# Substitutions in a minibinder against a Clostridium phage protein

A cysteine, the only one in the binding site, lay on a strand of the target, an HK97 gp10 family phage protein from Clostridium. A 66-residue minibinder was modelled against this site, pairing one of its own strands with the target's sheet and covering parts of the nearby helices. All structures and effects described here came from computation, not from experiment.

Target sequence: MKIINNCSQTANEIEKAIERALKEIGIGGTSNLQANTPVQTGNLRRSLTFKEAKRDKCYSILFGSSLDYAPYTTLRPNISTHGWFQNSIRDYSNNAIDIISRHLKEVGR

Starting binder sequence: QNVRYLRFDDYRIKVLFPDKLSKINDFSYTMITIILRPEDDDDEDDEKEAEELIKIFLKGGDYDDN

A model of the two together, with the target as the first chain:
């Protein structure tokens, strides 16, 4: 039976669902980046990670690397790997939406 | 820039998929941002608020030659 509640309790449950979704997106998105890394065995693949940030109702997940050469692998023009990083995250967009939707369906249970 | 929307009760969940690479300190990244707002709320500054969050959290800026 669904409790009829029109107050901040529902907003808090939505926030928790978003936080759960972000963790799953972070793990899955990083695995997807690693699968799409141009170098098959490199330190670049192992350096890929995610970070979370939250302020108020704004929630971000950052995918990236701390290797000094990492940005050049995707930013250098006229190379076959141009855009590989940004494209990998963009191509993950439907998966991310599915993850968020799945966790939202758990709200009110 | 790819923007997707989800709705739940009286709330709008906006998902931003920016396609630019950014850098804070030694961390080069791109991001996915989720913004939860009441359905009838104004969202004109959402992208600026997301960038403000990153600046506050990590203290840095974007690449100059984007």
């Amino acid at each position: 039976m669904k409790i009829i509640n029109n107050c901040s309790q529902t907003a808090n449950e939505i926030e928790k669902a978003i936080e759960r979704a972000l963790k799953e997106i972070g793990i899955g998105g990083t695995s997807n980046l690693q699968a799409n890394t141009p170098v098959q065995t490199g330190n670049l693949r192992r350096s890929l990670t995610f970070k979370e940030a939250k302020r108020d109702k704004c929630y971000s997940i950052l995918f990236g690397s701390s290797l000094d050469y990492a940005p050049y692998t995707t930013l250098r023009p006229n190379i076959s790997t141009h855009g590989w990083f940004q494209n990998s995250i963009r191509d993950y967009s439907n998966n991310a939406i599915d993850i968020i939707s799945r966790h939202l369906k758990e709200v009110g249970r | 820039q790819n923007v997707r929307y989800l709705r739940f009760d009286d709330y709008r969940i906006k998902v931003l998929f920016p396609d630019k690479l950014s850098k804070i300190n030694d961390f080069s990244y791109t991001m996915i941002t989720i913004i939860l707002r009441p359905e009838d709320d104004d969202d004109e500054d959402d992208e600026k608020e997301a960038e403000e969050l990153i600046k506050i959290f990590l203290k840095g800026g974007d690449y100059d030659d984007n």

Each variant was made from the best design so far, called the current lead, and compared with it.

## 1. p.Tyr11Ala

In silico, the affinity of the p.Tyr11Ala variant declined relative to the current lead, here the starting design. On the binder's second strand, Tyr11 had rested against target Ala11 and Ile14, whereas alanine kept no lasting contact. Binder Leu6 gained target Ile97, but that apparently did not make up for losing a broad ring over a nonpolar helix surface.

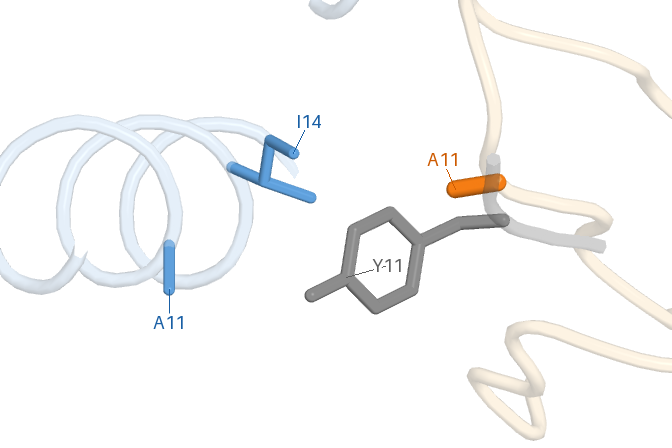
The p.Tyr11Ala substitution near target Ala11 and Ile14, with the old side chain in gray, the new one in orange and target residues in blue. The close-ups each come from a single predicted structure, whose polar contacts are dashed; the description keeps to bonds found in a majority of the models.

## 2. p.Glu49Trp

Swapped into the current lead, p.Glu49Trp did not appreciably alter predicted binding. Glu49, in the binder's helix, had made no consistent contact, and tryptophan reached target Arg55 and Cys58. The added contact brought no evident benefit, so glutamate stayed.

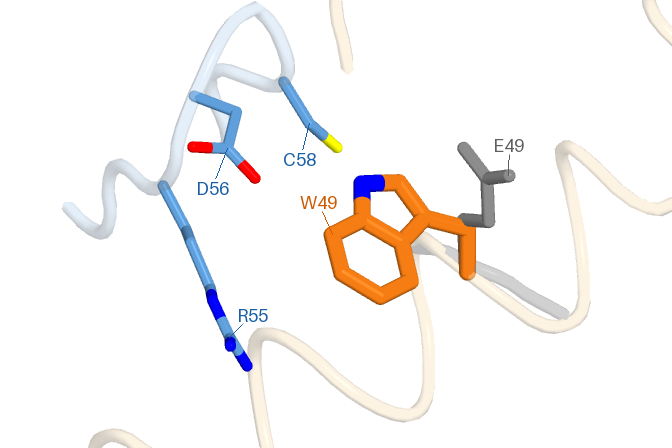
The p.Glu49Trp substitution with target Arg55, Asp56 and Cys58.

## 3. p.Asp26Gly

Relative to the current lead, p.Asp26Gly gave an equivalent binder in the model. This binder loop position only grazed target Ser65 and Ser66, with or without a side chain, suggesting that the carboxylate contributed little.

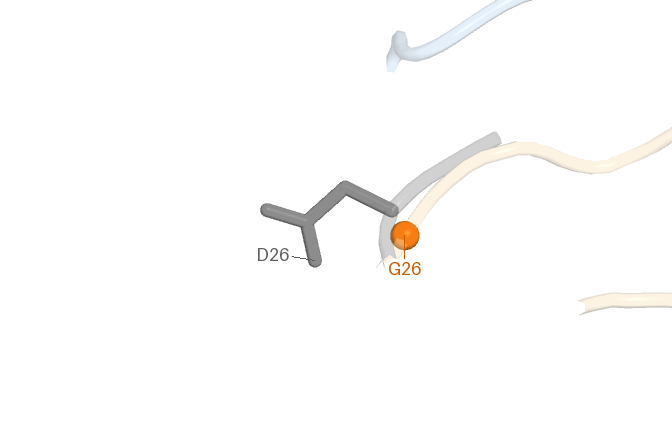
The p.Asp26Gly substitution, with no target residue near enough to be drawn.

## 4. p.Asp26Asn

When p.Asp26Asn was made, predicted binding stayed put. Asparagine kept the shape of aspartate without its charge and brushed the same target serines, while binder Ile32 picked up target Ile61. Neither charge nor size seemed to matter much here, and Asp26 was retained.

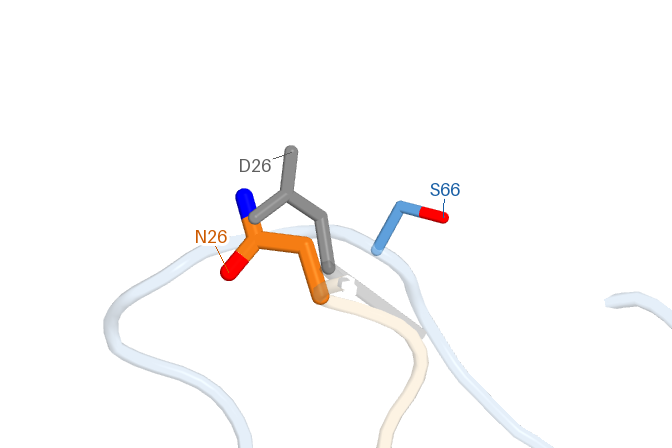
The p.Asp26Asn substitution beside target Ser66.

## 5. p.Ile56Trp

The p.Ile56Trp variant was predicted to bind the target more tightly than the current lead. Both residues at this binder helix position lay against target Arg55, but an indole offers arginine a wider face and an electron-rich ring, which may explain the gain. Binder Arg37 also came to rest against target Lys57, despite their like charges. This variant became the current lead.

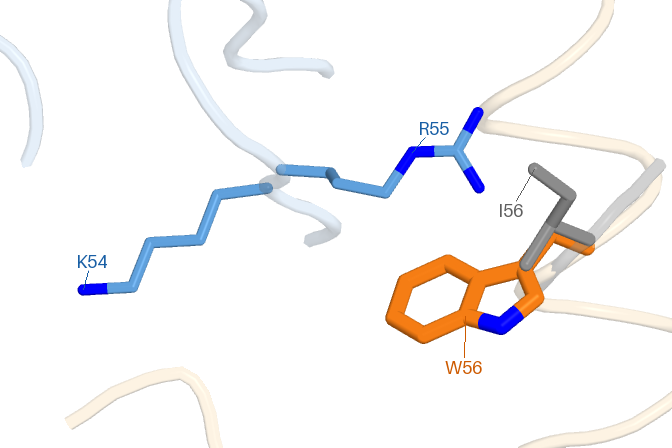
The p.Ile56Trp substitution with target Lys54 and Arg55.

## 6. p.Ile54Ala

Computed affinity improved over the current lead with p.Ile54Ala. In the binder's helix, Ile54 had pressed on target Leu62, which alanine scarcely reached. Binder Leu58 gained target Lys51, while binder Leu6 lost target Leu104 and binder Phe27 lost target Leu62.

These contacts alone did not explain the improvement. Alanine is small and favors helices, so it may have let the helix settle better against the target's sheet. The substitution was carried forward alongside Trp56.

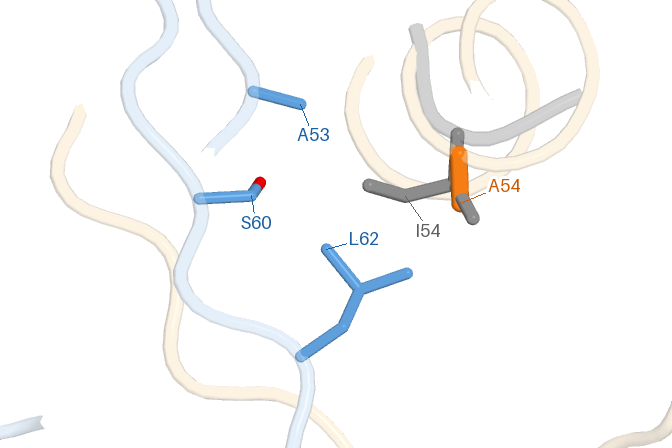
The p.Ile54Ala substitution with target Ala53, Ser60 and Leu62.

## 7. p.Thr30Gln

Introduced into the current lead, p.Thr30Gln left predicted binding essentially unchanged. On the binder's fourth strand, which paired with the target's sheet, both residues made a backbone hydrogen bond to target Phe63 and contacted target Phe85 and Ile89. The longer glutamine also reached target Gln86, to no clear advantage, and was not kept.

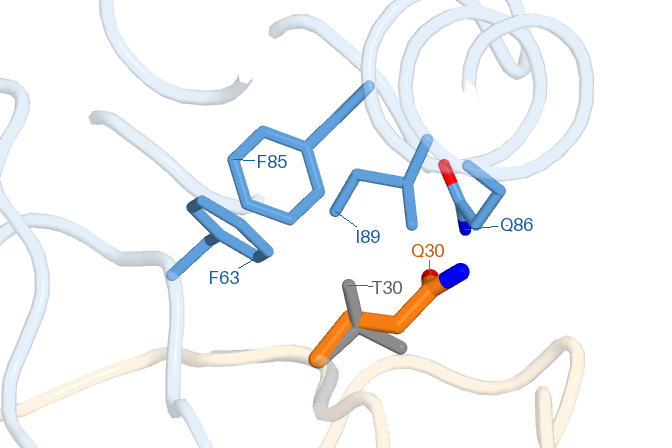
The p.Thr30Gln substitution among target Phe63, Phe85, Gln86 and Ile89.

## 8. p.Leu53Phe

Compared with the current lead, p.Leu53Phe made a far poorer predicted binder. From the binder's helix, Leu53 had nestled against target Ala53, Lys54, Arg55 and Cys58. Phenylalanine no longer reached Cys58, and binder Ile35 and Arg37 both lost target Lys57. The larger, rigid ring probably fitted badly where leucine sat, disturbing the neighboring strand as well.

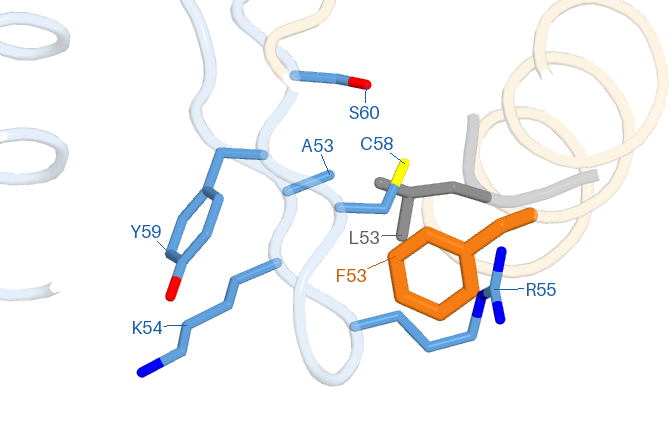
The p.Leu53Phe substitution with target Ala53, Lys54, Arg55, Cys58, Tyr59 and Ser60.

## 9. p.Ala54Pro

With p.Ala54Pro, predicted binding went down. Where alanine had skimmed target Leu62, proline lay against target Ala53 and Arg55, and binder Leu53 lost its hold on target Ala53, Lys54 and Arg55. New backbone hydrogen bonds from binder Ala50 and Glu52 to target Arg55, and a contact between binder Phe57 and target Leu62, did not compensate. Proline cannot donate a helical hydrogen bond, so it likely distorted the helix and displaced Leu53.

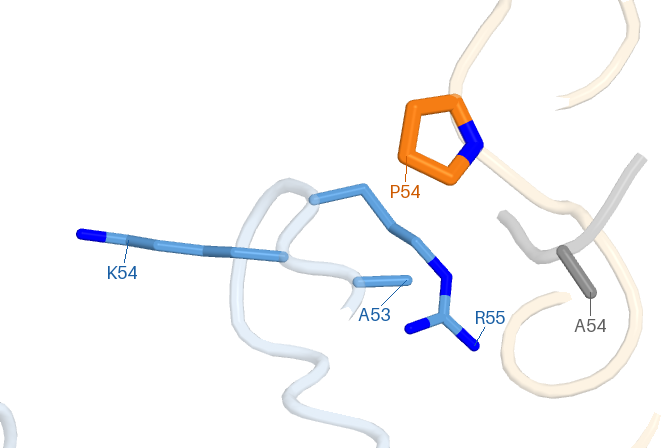
The p.Ala54Pro substitution near target Ala53, Lys54 and Arg55, with the old binder laid onto the new pose.

## 10. p.Ile34Asp

The p.Ile34Asp variant was predicted to bind far less tightly than the current lead. Ile34, on the pairing strand, had made a backbone hydrogen bond to target Tyr59 and placed its side chain among target Ile18, Leu22 and Ile100. With aspartate, the binder could not be placed reliably. Burying a charge in this hydrophobic pocket was presumably too costly.

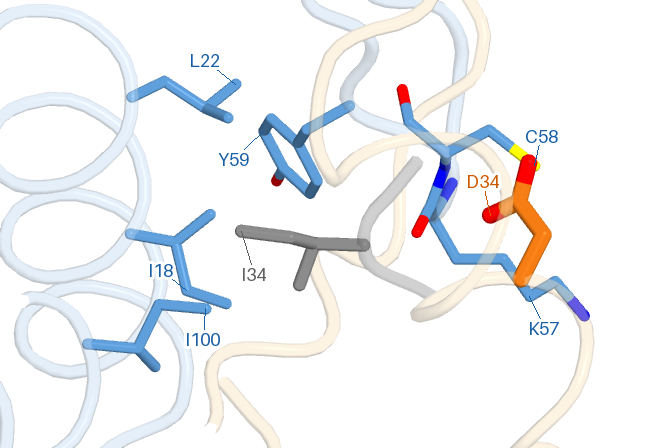
The p.Ile34Asp variant laid onto the earlier design's pose, near target Ile18, Leu22, Tyr59 and Ile100.

## 11. p.Leu36Glu

In silico, affinity fell below that of the current lead with p.Leu36Glu. Further along the same strand, Leu36 had covered target Ile14 and Ile18. Glutamate kept the backbone hydrogen bond to target Lys57 but left the isoleucines to lie against that lysine.

Binder Ile34 and Leu53 gained target Tyr59, while binder Ile13, Ile32 and Ile35 lost target Leu104, Ile61 and Lys57, respectively. A nearby positive charge seemed a poor exchange for hydrophobic packing.

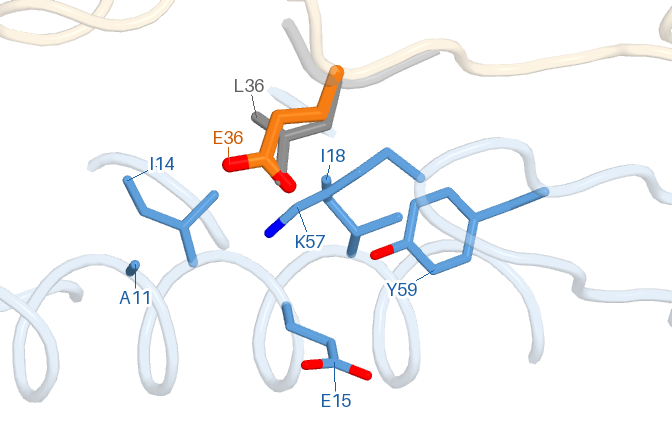
The p.Leu36Glu substitution with target Ile14, Glu15, Ile18, Lys57 and Tyr59.

## 12. p.Leu21Arg

Placed in the current lead, p.Leu21Arg severely impaired predicted binding. Leu21 had reached from a binder loop into the patch formed by target Pro71, Leu75 and Phe85. Arginine made no stable contact, and binder Leu58 lost target Lys51. The charged side chain probably preferred water, leaving the loop without its hydrophobic anchor.

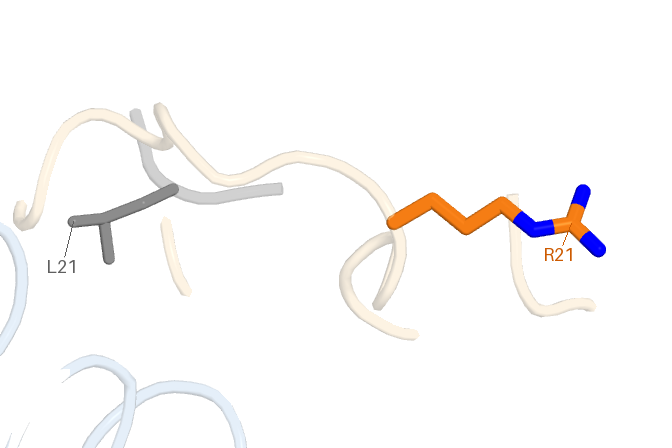
The p.Leu21Arg substitution, with the old binder laid onto the new pose and no target residue near enough to be drawn.

## 13. p.Asp9Asn

The p.Asp9Asn substitution gave a predicted binder as good as the current lead. Asp9, in a binder loop, had no regular partner, and asparagine only brushed target Gln9. Binder Glu49 also moved against target Cys58. The charge at position 9 appeared unimportant, and the lead was unchanged.

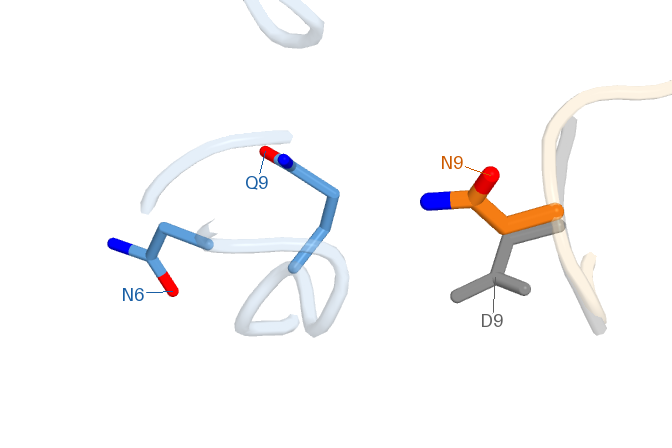
The p.Asp9Asn substitution near target Asn6 and Gln9.

## 14. p.Ile34Trp

When p.Ile34Trp was made, predicted binding dropped steeply. As with aspartate, no trustworthy arrangement of the complex emerged. Tryptophan is hydrophobic, but was probably too bulky for the space between target Ile18, Leu22 and Ile100. Together, the two variants suggested that this pocket selected for both size and nonpolar character.

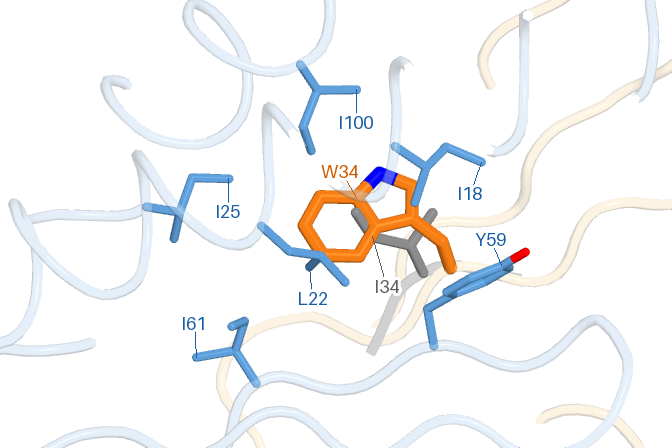
The p.Ile34Trp substitution among target Ile18, Leu22, Ile25, Tyr59, Ile61 and Ile100.

## 15. p.Glu49Ala

The p.Glu49Ala variant was modelled to bind about as tightly as the current lead. Both glutamate and alanine made only glancing contact with target Cys58, and binder Arg37 stopped resting on target Lys57. Since tryptophan had also been neutral, position 49 looked peripheral. Glutamate remained.

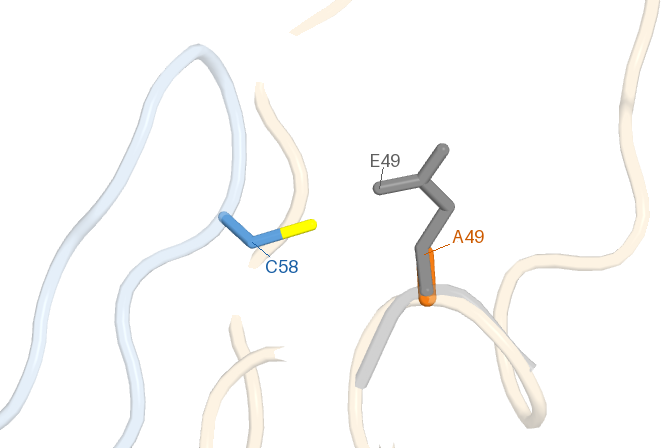
The p.Glu49Ala substitution beside target Cys58.

## 16. p.Glu52Asp

The computed affinity of the p.Glu52Asp variant was on par with the current lead. Shortening this acidic side chain in the binder's helix preserved its faint contact with target Arg55, and binder Glu49 drew closer to target Cys58. Neither acid seemed to engage the arginine enough for length to matter, so Glu52 stayed.

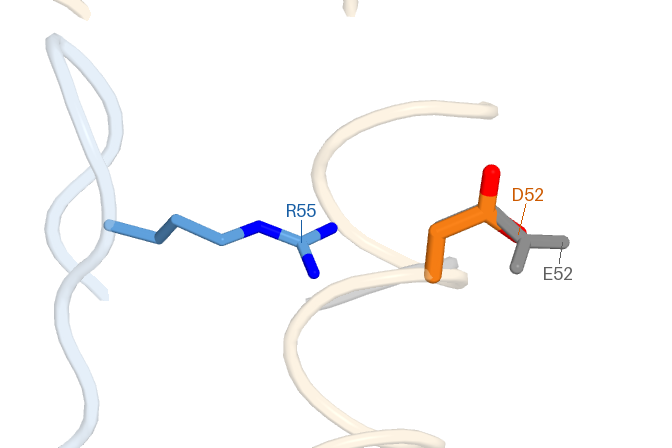
The p.Glu52Asp substitution beside target Arg55.

## 17. p.Trp56Asp

Swapped into the current lead, p.Trp56Asp made no real difference to predicted binding. Tryptophan had lain against target Arg55, whereas aspartate formed a salt bridge with it. An aromatic face and an opposite charge thus appeared to be comparable ways of engaging this arginine. Trp56 was retained.

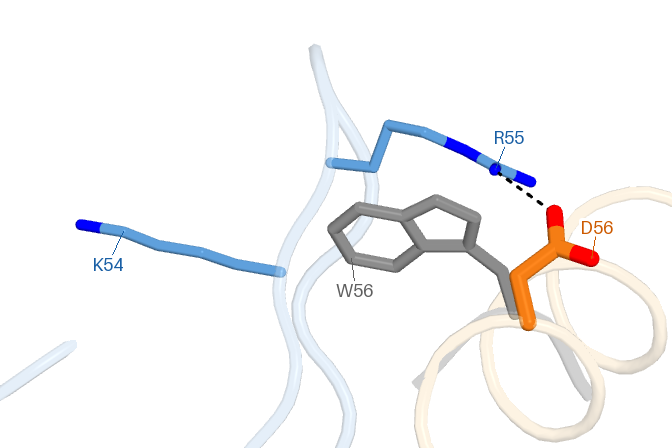
The p.Trp56Asp substitution with target Lys54 and Arg55.

## The final design

The best design overall was p.Ile54Ala/p.Ile56Trp. It was predicted to bind better than the starting design, and its interface was modelled with confidence.

Final binder sequence: QNVRYLRFDDYRIKVLFPDKLSKINDFSYTMITIILRPEDDDDEDDEKEAEELAKWFLKGGDYDDN

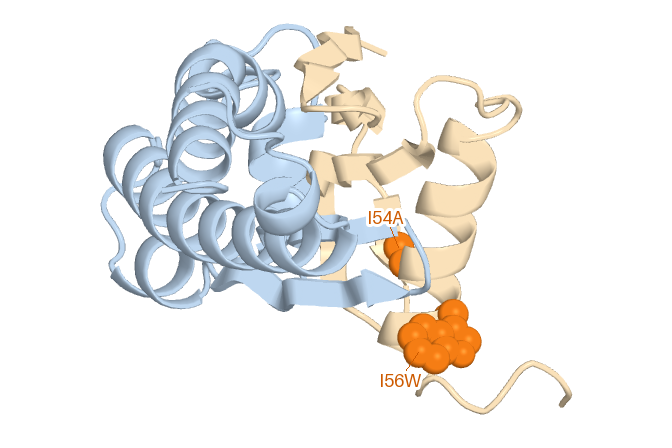
The final complex, with the target in pale blue, the binder in pale orange and the side chains of p.Ile54Ala/p.Ile56Trp as orange spheres.

## What the predictions favored

The modelled interface was built on strand pairing, with the backbone of binder Ser28, Thr30, Ile32, Ile34 and Leu36 bonded to target Ser65, Phe63, Ile61, Tyr59 and Lys57. Binder Phe8, Ile13, Val15 and Phe17 added nonpolar cover over the target's helices, though they were never varied.

The predictions favored medium-sized aliphatic side chains at binder positions 21, 34, 36 and 53: leucine against target Pro71, Leu75 and Phe85, isoleucine among target Ile18, Leu22 and Ile100, leucine over target Ile14 and Ile18, and leucine beside target Cys58. They also preferred tyrosine to alanine at position 11. In the binder's helix, they favored a small, helix-compatible residue at 54 and a partner for target Arg55 at 56, either tryptophan or aspartate.

Binder positions 9, 26, 30, 49 and 52 tolerated the substitutions tried without predicted gain. The changes to avoid were charge at 21, 34 or 36, large rings at 34 or 53, loss of the ring at 11, and proline at 54.